# Reshaping a minibinder for an ATP synthase subunit

The target was the ATP synthase F1 complex delta/epsilon subunit N-terminal domain-containing protein from unclassified Candidatus Saccharibacteria.

Target sequence: MSPDQTMQVKVFAPFKVYYEGPAKSLSGVNDTGPFDILAGHKNFMSLLKPGELAVTTPDHREIKLPIKRGVMHVKADKITVFLDV

Starting minibinder sequence: MKKYSKEEKKELIKNTKDSIKTLEEFLKIVEEGLDDDEDMEIGVTAEDLKKIIKRAKRMLKQVEKAN

Computed backbone of the complex, before any changes:
Amino acid sequence: MSPDQTMQVKVFAPFKVYYEGPAKSLSGVNDTGPFDILAGHKNFMSLLKPGELAVTTPDHREIKLPIKRGVMHVKADKITVFLDV
Amino acid sequence: MKKYSKEEKKELIKNTKDSIKTLEEFLKIVEEGLDDDEDMEIGVTAEDLKKIIKRAKRMLKQVEKAN
């Protein structure tokens, strides 16, 4: 796992795409508690719980979204997050 | 009830349809499991996804009825 590796992230809701692009990390809260995802993470699908979803871009900016519910799919360094808002 | 410009309405419909399509793909993964995703850990139920999809479809109908 390389700290310079990035993932491709899409975060969207029914009416809007909040972010689509590269990311170094994505963090949030699910049934197991707070989580962080970096490149090389195992494949999984999870419900997101209320809290803050944060995407860190390769240039070290953070995109922070307060969310209520969502679904996250992680596969092969591609993260798709649907927000049920 | 709400009014949207033609461009706003088209964008809302497109985004909502894309969302539903993505959610239905997730539902297929959960319901069928497996060969493509045998190492996929699934922490969401088909019932969870069906509820979310139903809500998104209601939102689509609302936008389609506007104007």
């Amino acid at each position: 796992m390389s700290p310079d590796q990035t993932m491709q992230v899409k975060v969207f809701a029914p009416f809007k795409v909040y972010y689509e692009g590269p990311a170094k990390s994505l963090s949030g809260v699910n049934d197991t508690g707070p989580f962080d995802i970096l490149a090389g993470h195992k494949n999984f699908m999870s419900l997101l719980k209320p809290g803050e979803l944060a995407v860190t871009t390769p240039d070290h900016r953070e995109i922070k979204l307060p969310i209520k519910r969502g679904v996250m799919h992680v596969k092969a360094d591609k993260i798709t997050v649907f927000l049920d808002v | 009830m709400k009014k949207y410009s033609k461009e706003e309405k088209k964008e809302l419909i497109k985004n909502t349809k894309d969302s539903i399509k993505t959610l239905e793909e997730f539902l297929k993964i959960v319901e069928e499991g497996l060969d493509d995703d045998e190492d996929m850990e699934i922490g969401v139920t088909a019932e969870d996804l069906k509820k979310i999809i139903k809500r998104a479809k209601r939102m689509l109908k609302q936008v389609e009825k506007a104007n």

All structures and binding outcomes here were computed predictions, and none was measured.

## Helix 2 and the central loop

The first design changed the binder's methionine 1 to glycine and, in helix 2, isoleucine 52 to phenylalanine. It outperformed the starting sequence in silico and became the template, the best design so far and the base for further substitutions. Ile52 had touched the target's Phe82 and Asp84, and Phe52 extended that reach to Leu47, Gly70 and Val71. Position 1 had no lasting contact either way, so fuller coverage of this mostly hydrophobic patch was the likelier explanation, although the ring was never tested alone.

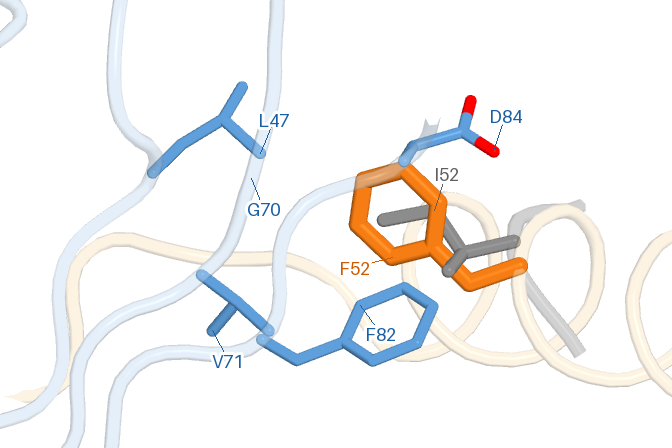
Isoleucine 52 to phenylalanine, with the old side chain in gray, the new one in orange, and target residues Leu47, Gly70, Val71, Phe82 and Asp84 in blue. The close-ups each come from a single predicted structure, whose polar contacts are dashed; the text goes by what most predictions agree on, which may be fewer bonds.

Next came methionine 40 to isoleucine, in the loop before the binder's short strand. This outperformed the template in silico and was carried forward. Both side chains lay against the target's Asn43 and Phe44, but nearby, binder Asp35 and Glu38 gained hydrogen bonds to target Lys75 and Asn43, respectively. The branched, less flexible isoleucine may have steadied the loop.

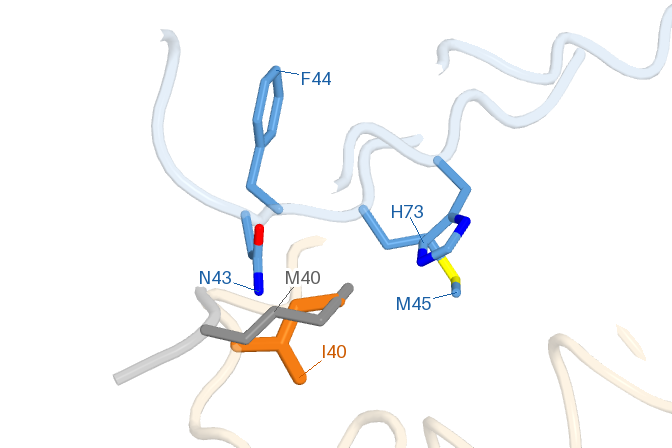
Methionine 40 to isoleucine, beside target Asn43, Phe44, Met45 and His73.

Asparagine 15 to leucine in helix 1 was paired with leucine 49 to alanine in helix 2. The pair underperformed in silico and was dropped. Asn15 had hydrogen-bonded to the backbone of target Phe15, which a leucine side chain cannot do, and Leu15 only grazed that region. Ala49 fell short of target Val71, where Leu49 had rested. Either loss could have mattered.

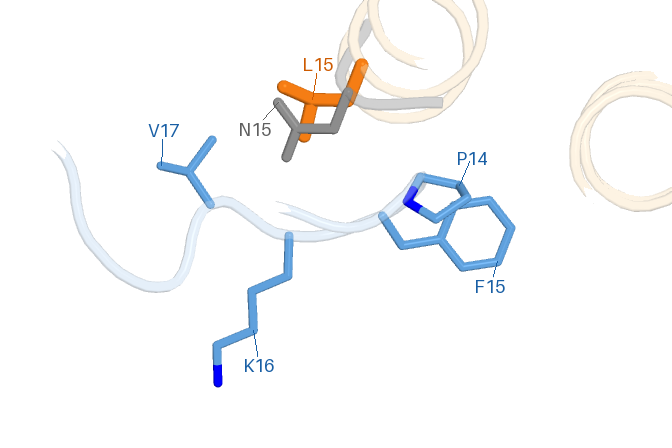
Asparagine 15 to leucine, near target Pro14, Phe15, Lys16 and Val17.

## Around the target's Phe12, Phe15 and Phe82

Another design combined threonine 22 to isoleucine and leucine 23 to phenylalanine in helix 1 with isoleucine 40 to alanine. In silico, it underperformed the template by a wide margin. Position 22 switched from the target's Phe12 to Phe82, Phe23 reached target Val71 as well as Phe82, and Ala40 lost target Phe44. Hydrogen bonds around target Pro14 and Phe15 also shifted, suggesting that extra bulk displaced the helix while the loop lost support.

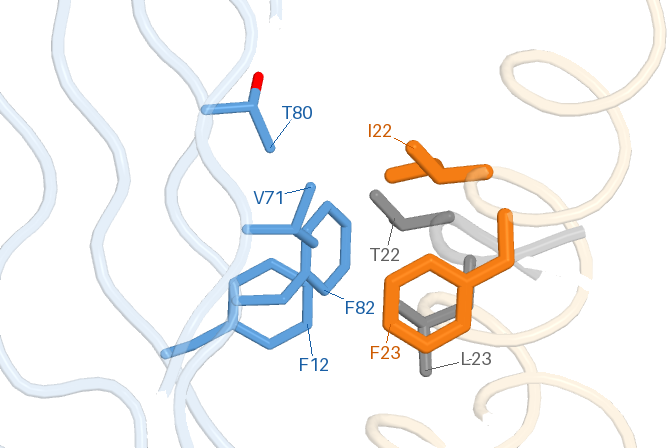
Leucine 23 to phenylalanine and threonine 22 to isoleucine, with target Phe12, Val71, Thr80 and Phe82.

Changing arginine 55 to tyrosine in helix 2 left the design about level with the template in silico, and arginine stayed. The ring lay against the target's Pro14, Phe82 and Asp84 but gave up arginine's salt bridge to Asp84, while helix 1 lost hydrogen bonds. New packing and lost polar contacts may have roughly cancelled.

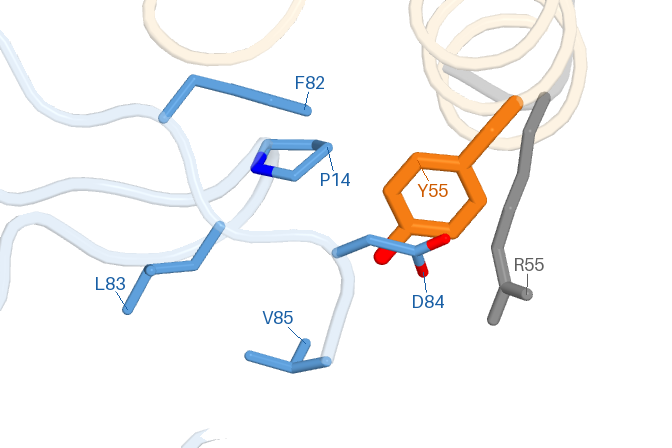
Arginine 55 to tyrosine, among target Pro14, Phe82, Leu83, Asp84 and Val85.

Serine 19 to valine in helix 1, aspartate 39 to serine in the loop and lysine 65 to alanine in helix 2 came together. The result outperformed the template in silico and replaced it. Val19 kept serine's contacts with target Phe12 and Phe82, and traded a hydrogen bond to Ala13 for packing against Ala13 and Pro14, a plausible fit for such nonpolar surroundings. Ser39 gained a backbone hydrogen bond with target Asn43, while position 65 stayed off the interface. Their contributions could not be separated.

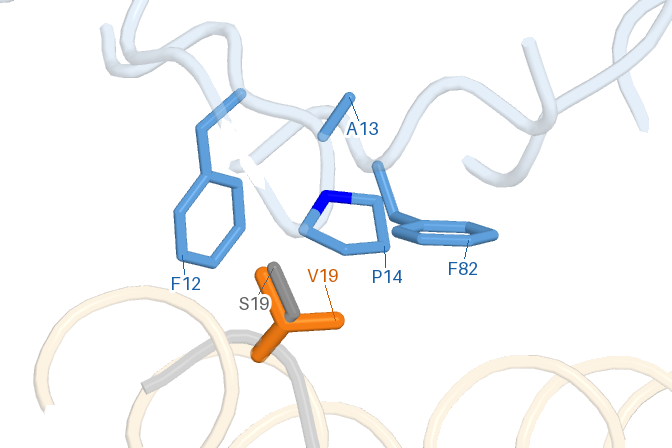
Serine 19 to valine, facing target Phe12, Ala13, Pro14 and Phe82.

The next design spanned both helices and the loop: asparagine 15 to serine, phenylalanine 26 to alanine, serine 39 to glutamate and alanine 56 to lysine. It underperformed heavily in silico. The binder could not be placed reliably, leaving no new contacts to interpret. In the template, Phe26 had covered the target's Met45, Val71, His73 and Thr80, so removing that ring was one plausible cause.

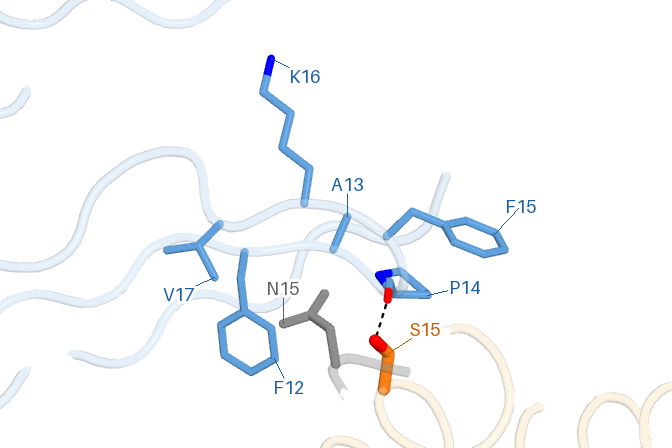
Asparagine 15 to serine, with the target stretch from Phe12 to Val17.

Leucine 12 to glutamine in helix 1, together with valine 63 to aspartate in helix 2, greatly underperformed the template in silico. Both positions still touched the target's Phe15, but now offered its ring an amide and a charge in place of hydrocarbon. Such groups are costly to shield from water, which may explain the result. Binder Thr16 also lost its hydrogen bonds to target Pro14 and bonded to Phe15 instead.

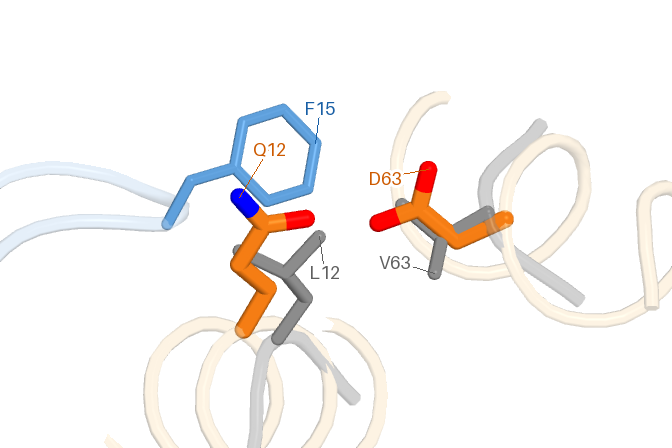
Leucine 12 to glutamine and valine 63 to aspartate, around target Phe15.

## The target's Met45 strand and the interface margins

Threonine 16 to leucine in helix 1 was tried with valine 44 to methionine, just past the binder's strand. This design underperformed in silico. Leu16 touched target Pro14 and Phe15 without threonine's hydrogen bonds, and Met44 added target Ser46 to valine's contacts with Met45, Leu47 and Val71. Binder Ile29 meanwhile slipped off target His73. The longer side chains may have disturbed the fit, but the contacts singled out neither.

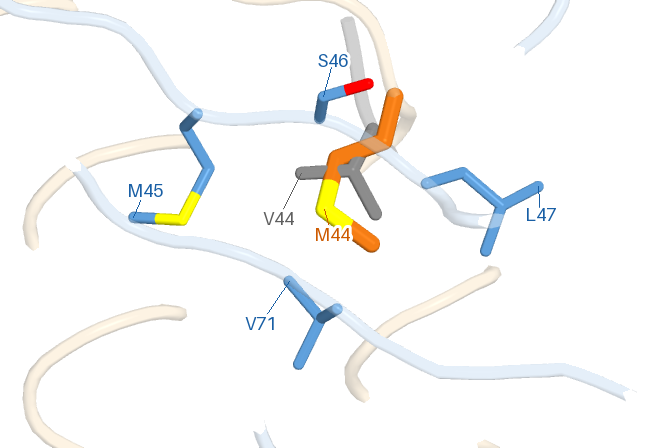
Valine 44 to methionine, against target Met45, Ser46, Leu47 and Val71.

On its own, valine 30 to phenylalanine, late in helix 1, underperformed severely in silico. Val30 had only brushed the target's Met45, and Phe30 found no stable partner on the target. Other helix 1 contacts disappeared, including that of binder Phe26 with target Val71. The ring probably could not be accommodated without moving the helix.

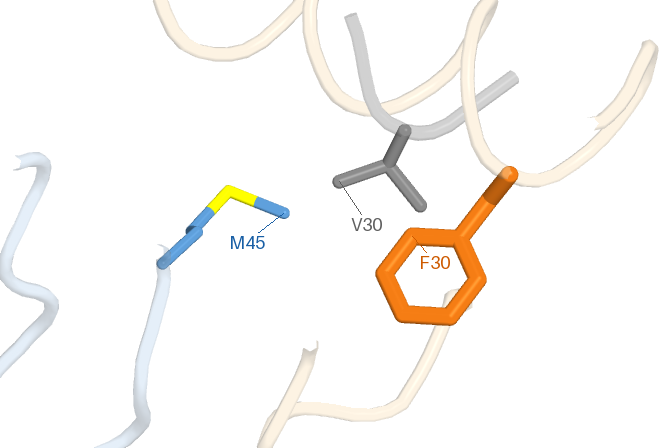
Valine 30 to phenylalanine, near target Met45.

Serine 39 to threonine was then joined by three helix 2 substitutions: aspartate 48 to methionine, leucine 49 to tyrosine and methionine 59 to tyrosine. The combination underperformed by a large margin in silico. Thr39 paired its backbone with target Asn43 and Met45, position 48 moved from target Leu47 to Val71, Tyr49 added target Met45, and Tyr59 remained against target Pro14 and Phe15. With binder Thr16 also losing contacts to target Pro14, the pattern suggested a shifted binder whose new contacts did not make up for the old.

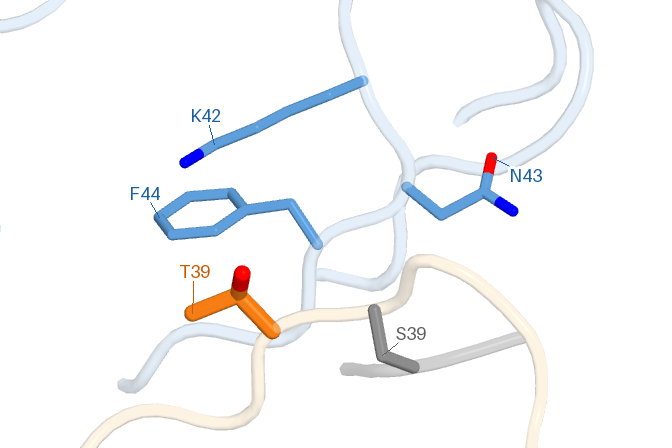
Serine 39 to threonine beside target Lys42, Asn43 and Phe44, with the old binder laid onto the new pose.

Glutamate 32 to histidine, at the end of helix 1, roughly matched the template in silico and was not kept. Neither residue engaged the target, consistent with a position that mattered little to the interface.

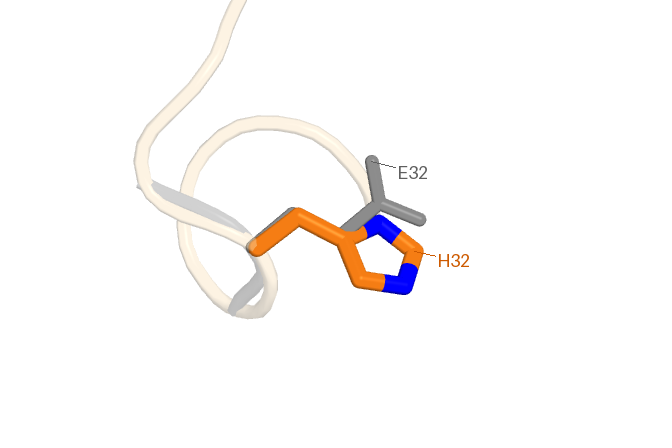
Glutamate 32 to histidine, with no target residue close enough to draw.

A further design changed aspartate 18 to glutamate in helix 1, glycine 33 to proline in the loop, and aspartate 48 to glutamate and methionine 59 to lysine in helix 2. It underperformed the template in silico. Glu18 formed a salt bridge with target Lys10, Glu48 stayed on target Leu47, and Lys59 added a hydrogen bond to the backbone of target Val85. However, binder Asp35 lost its hold on target His73 and Lys75, perhaps because a rigid proline in place of glycine redirected the loop.

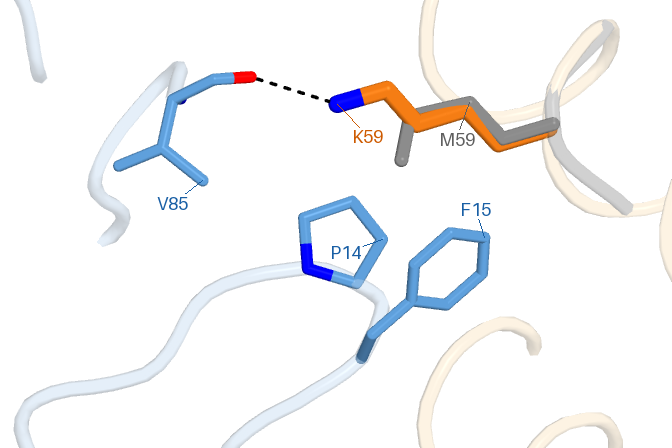
Methionine 59 to lysine, with target Pro14, Phe15 and Val85.

## The face of helix 1

Lysine 2 to proline near the N-terminus, glutamate 7 to lysine and threonine 16 to isoleucine in helix 1, and methionine 59 to lysine made up the next design. It outperformed the template in silico, and all four were carried forward. Positions 2 and 7 stayed clear of the target. Ile16 gave up threonine's hydrogen bonds but covered target Phe15 as well as Pro14. Lys59 lay along the same pair and bonded to the backbone of target Val85, using both its hydrocarbon stem and its polar tip. Since Lys59, and the similar Leu16, had appeared in underperforming designs, no substitution could take the credit alone.

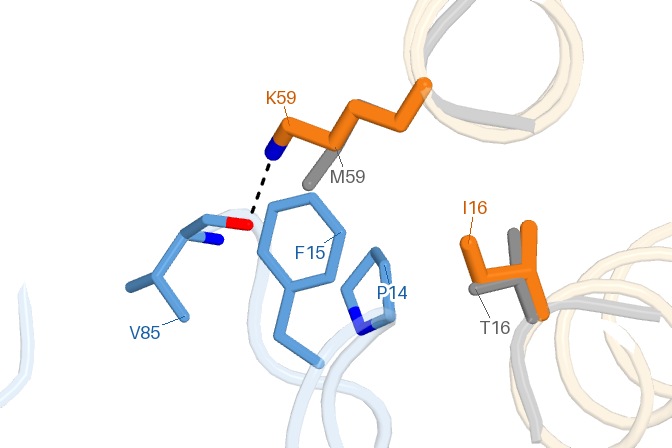
Methionine 59 to lysine and threonine 16 to isoleucine, around target Pro14, Phe15 and Val85.

With valine 19 to tyrosine as its only change, the following design underperformed in silico. Tyr19 kept the target's Phe12 and Phe82, added Ala13 and Pro14, and hydrogen-bonded to the backbone of Leu83. Yet binder Thr22 left target Phe12, and binder Phe26 left target Val71 and Thr80. The large ring seemed to gain its contacts at its neighbors' expense.

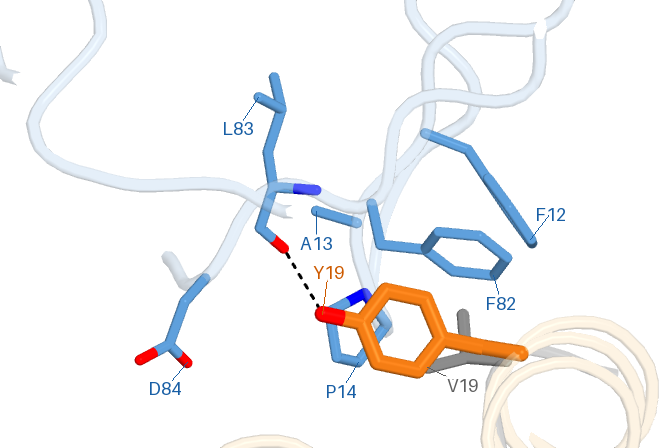
Valine 19 to tyrosine, among target Phe12, Ala13, Pro14, Phe82 and Leu83.

Phenylalanine 26 to serine, also tested alone, underperformed sharply in silico. Serine retained target Met45 but could not span Val71, His73 and Thr80, and the binder's loop lost hydrogen bonds to target Lys75 and Asn43. This pointed to Phe26 as an anchor, in agreement with the earlier design containing Ala26.

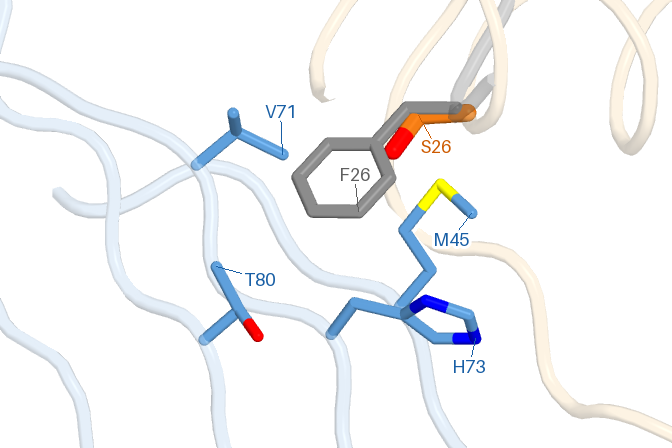
Phenylalanine 26 to serine, opposite target Met45, Val71, His73 and Thr80.

## The binder's acidic loop

Leucine 23 to methionine in helix 1 accompanied glutamate 38 to isoleucine and serine 39 to asparagine in the loop. Together they underperformed the template in silico. Met23 still met target Phe82, but both loop positions lost their hydrogen bonds to target Asn43, as did the backbone of binder Glu41. A loosened loop and strand seemed the likeliest cause.

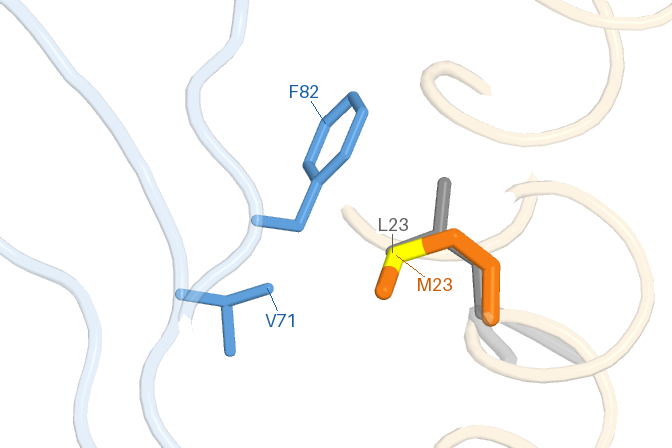
Leucine 23 to methionine, beside target Val71 and Phe82.

The loop substitution aspartate 35 to methionine underperformed in silico. Asp35 had hydrogen-bonded to the target's His73 and held Lys75 through a salt bridge and a backbone hydrogen bond. Uncharged Met35 made no lasting contact, and binder Asp36 lost its own salt bridge to that lysine. An acidic residue here appeared to help tether the surrounding loop.

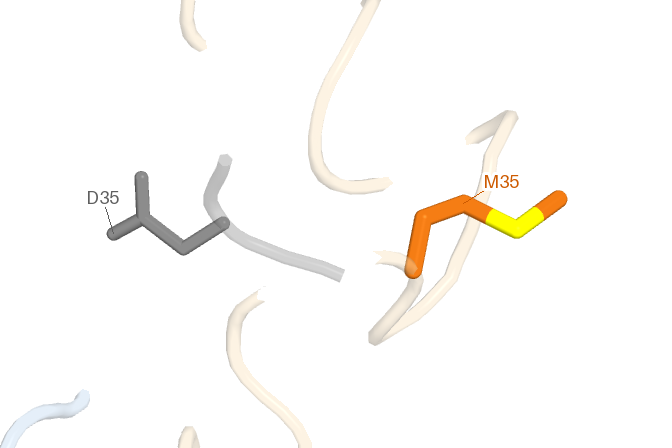
Aspartate 35 to methionine, with the old binder laid onto the new pose and no target residue close enough to draw.

Aspartate 18 to proline in helix 1 was combined with aspartate 36 to methionine and isoleucine 40 to lysine in the loop. In silico, the design underperformed substantially. Replacing the aspartates removed their salt bridges to target Lys10 and Lys75. Lys40 left the target's Asn43 and Phe44 while Met36 moved onto Phe44, suggesting a rearranged loop. Proline, which lacks a backbone hydrogen bond donor, may also have disrupted the helix.

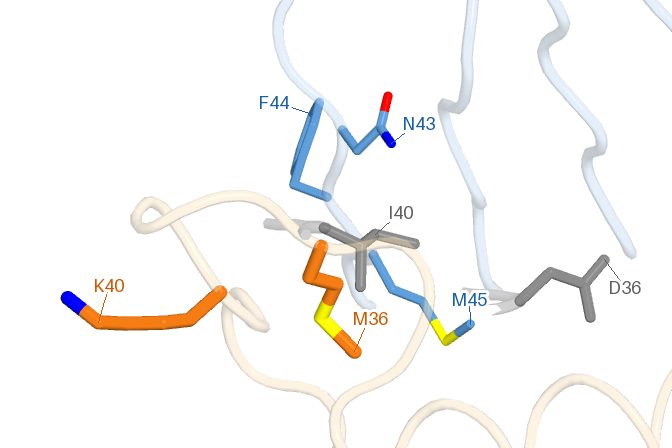
Isoleucine 40 to lysine and aspartate 36 to methionine near target Asn43, Phe44 and Met45, with the old binder laid onto the new pose.

## The interface as a whole

The best design overall carried Gly1, Pro2, Lys7, Ile16, Val19, Ser39, Ile40, Phe52, Lys59 and Ala65. It far outperformed the starting sequence in silico, and its interface was predicted with confidence.

Final sequence: GPKYSKKEKKELIKNIKDVIKTLEEFLKIVEEGLDDDESIEIGVTAEDLKKFIKRAKRKLKQVEAAN

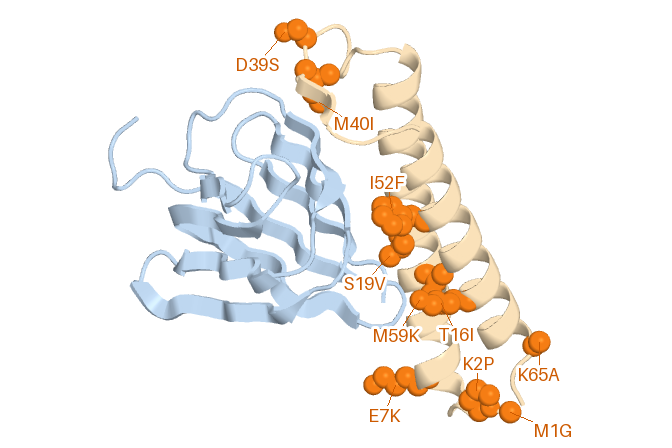
The final complex, with the target in pale blue, the binder in pale orange and side chains that differ from the start as orange spheres.

The predictions favored a hydrophobic center with carefully sized side chains. Phenylalanines at binder positions 26 and 52 covered the target surface around Met45, Leu47, Val71 and Phe82, supported by Leu23, Val44 and Leu49. Positions 19 and 30 fared better with compact valine than with an aromatic ring. Around the target's Pro14 and Phe15, the favored design offered nonpolar surface from Leu12, Ile16, Val63 and the stem of Lys59.

At the edges, the predictions favored isoleucine at binder position 40 against target Phe44, and aspartate at 35 beside target His73 and Lys75. The best design also kept loop hydrogen bonds to target Asn43, and backbone pairing from binder Glu41 and Gly43 to the target's Met45 strand. The changes to avoid were shrinking Phe26, crowding positions 19 and 30, and stripping the loop of its polar contacts. Less certainly, since they were tried only in combinations, the predictions also disfavored polar replacements at 12 and 63 and prolines at 18 and 33.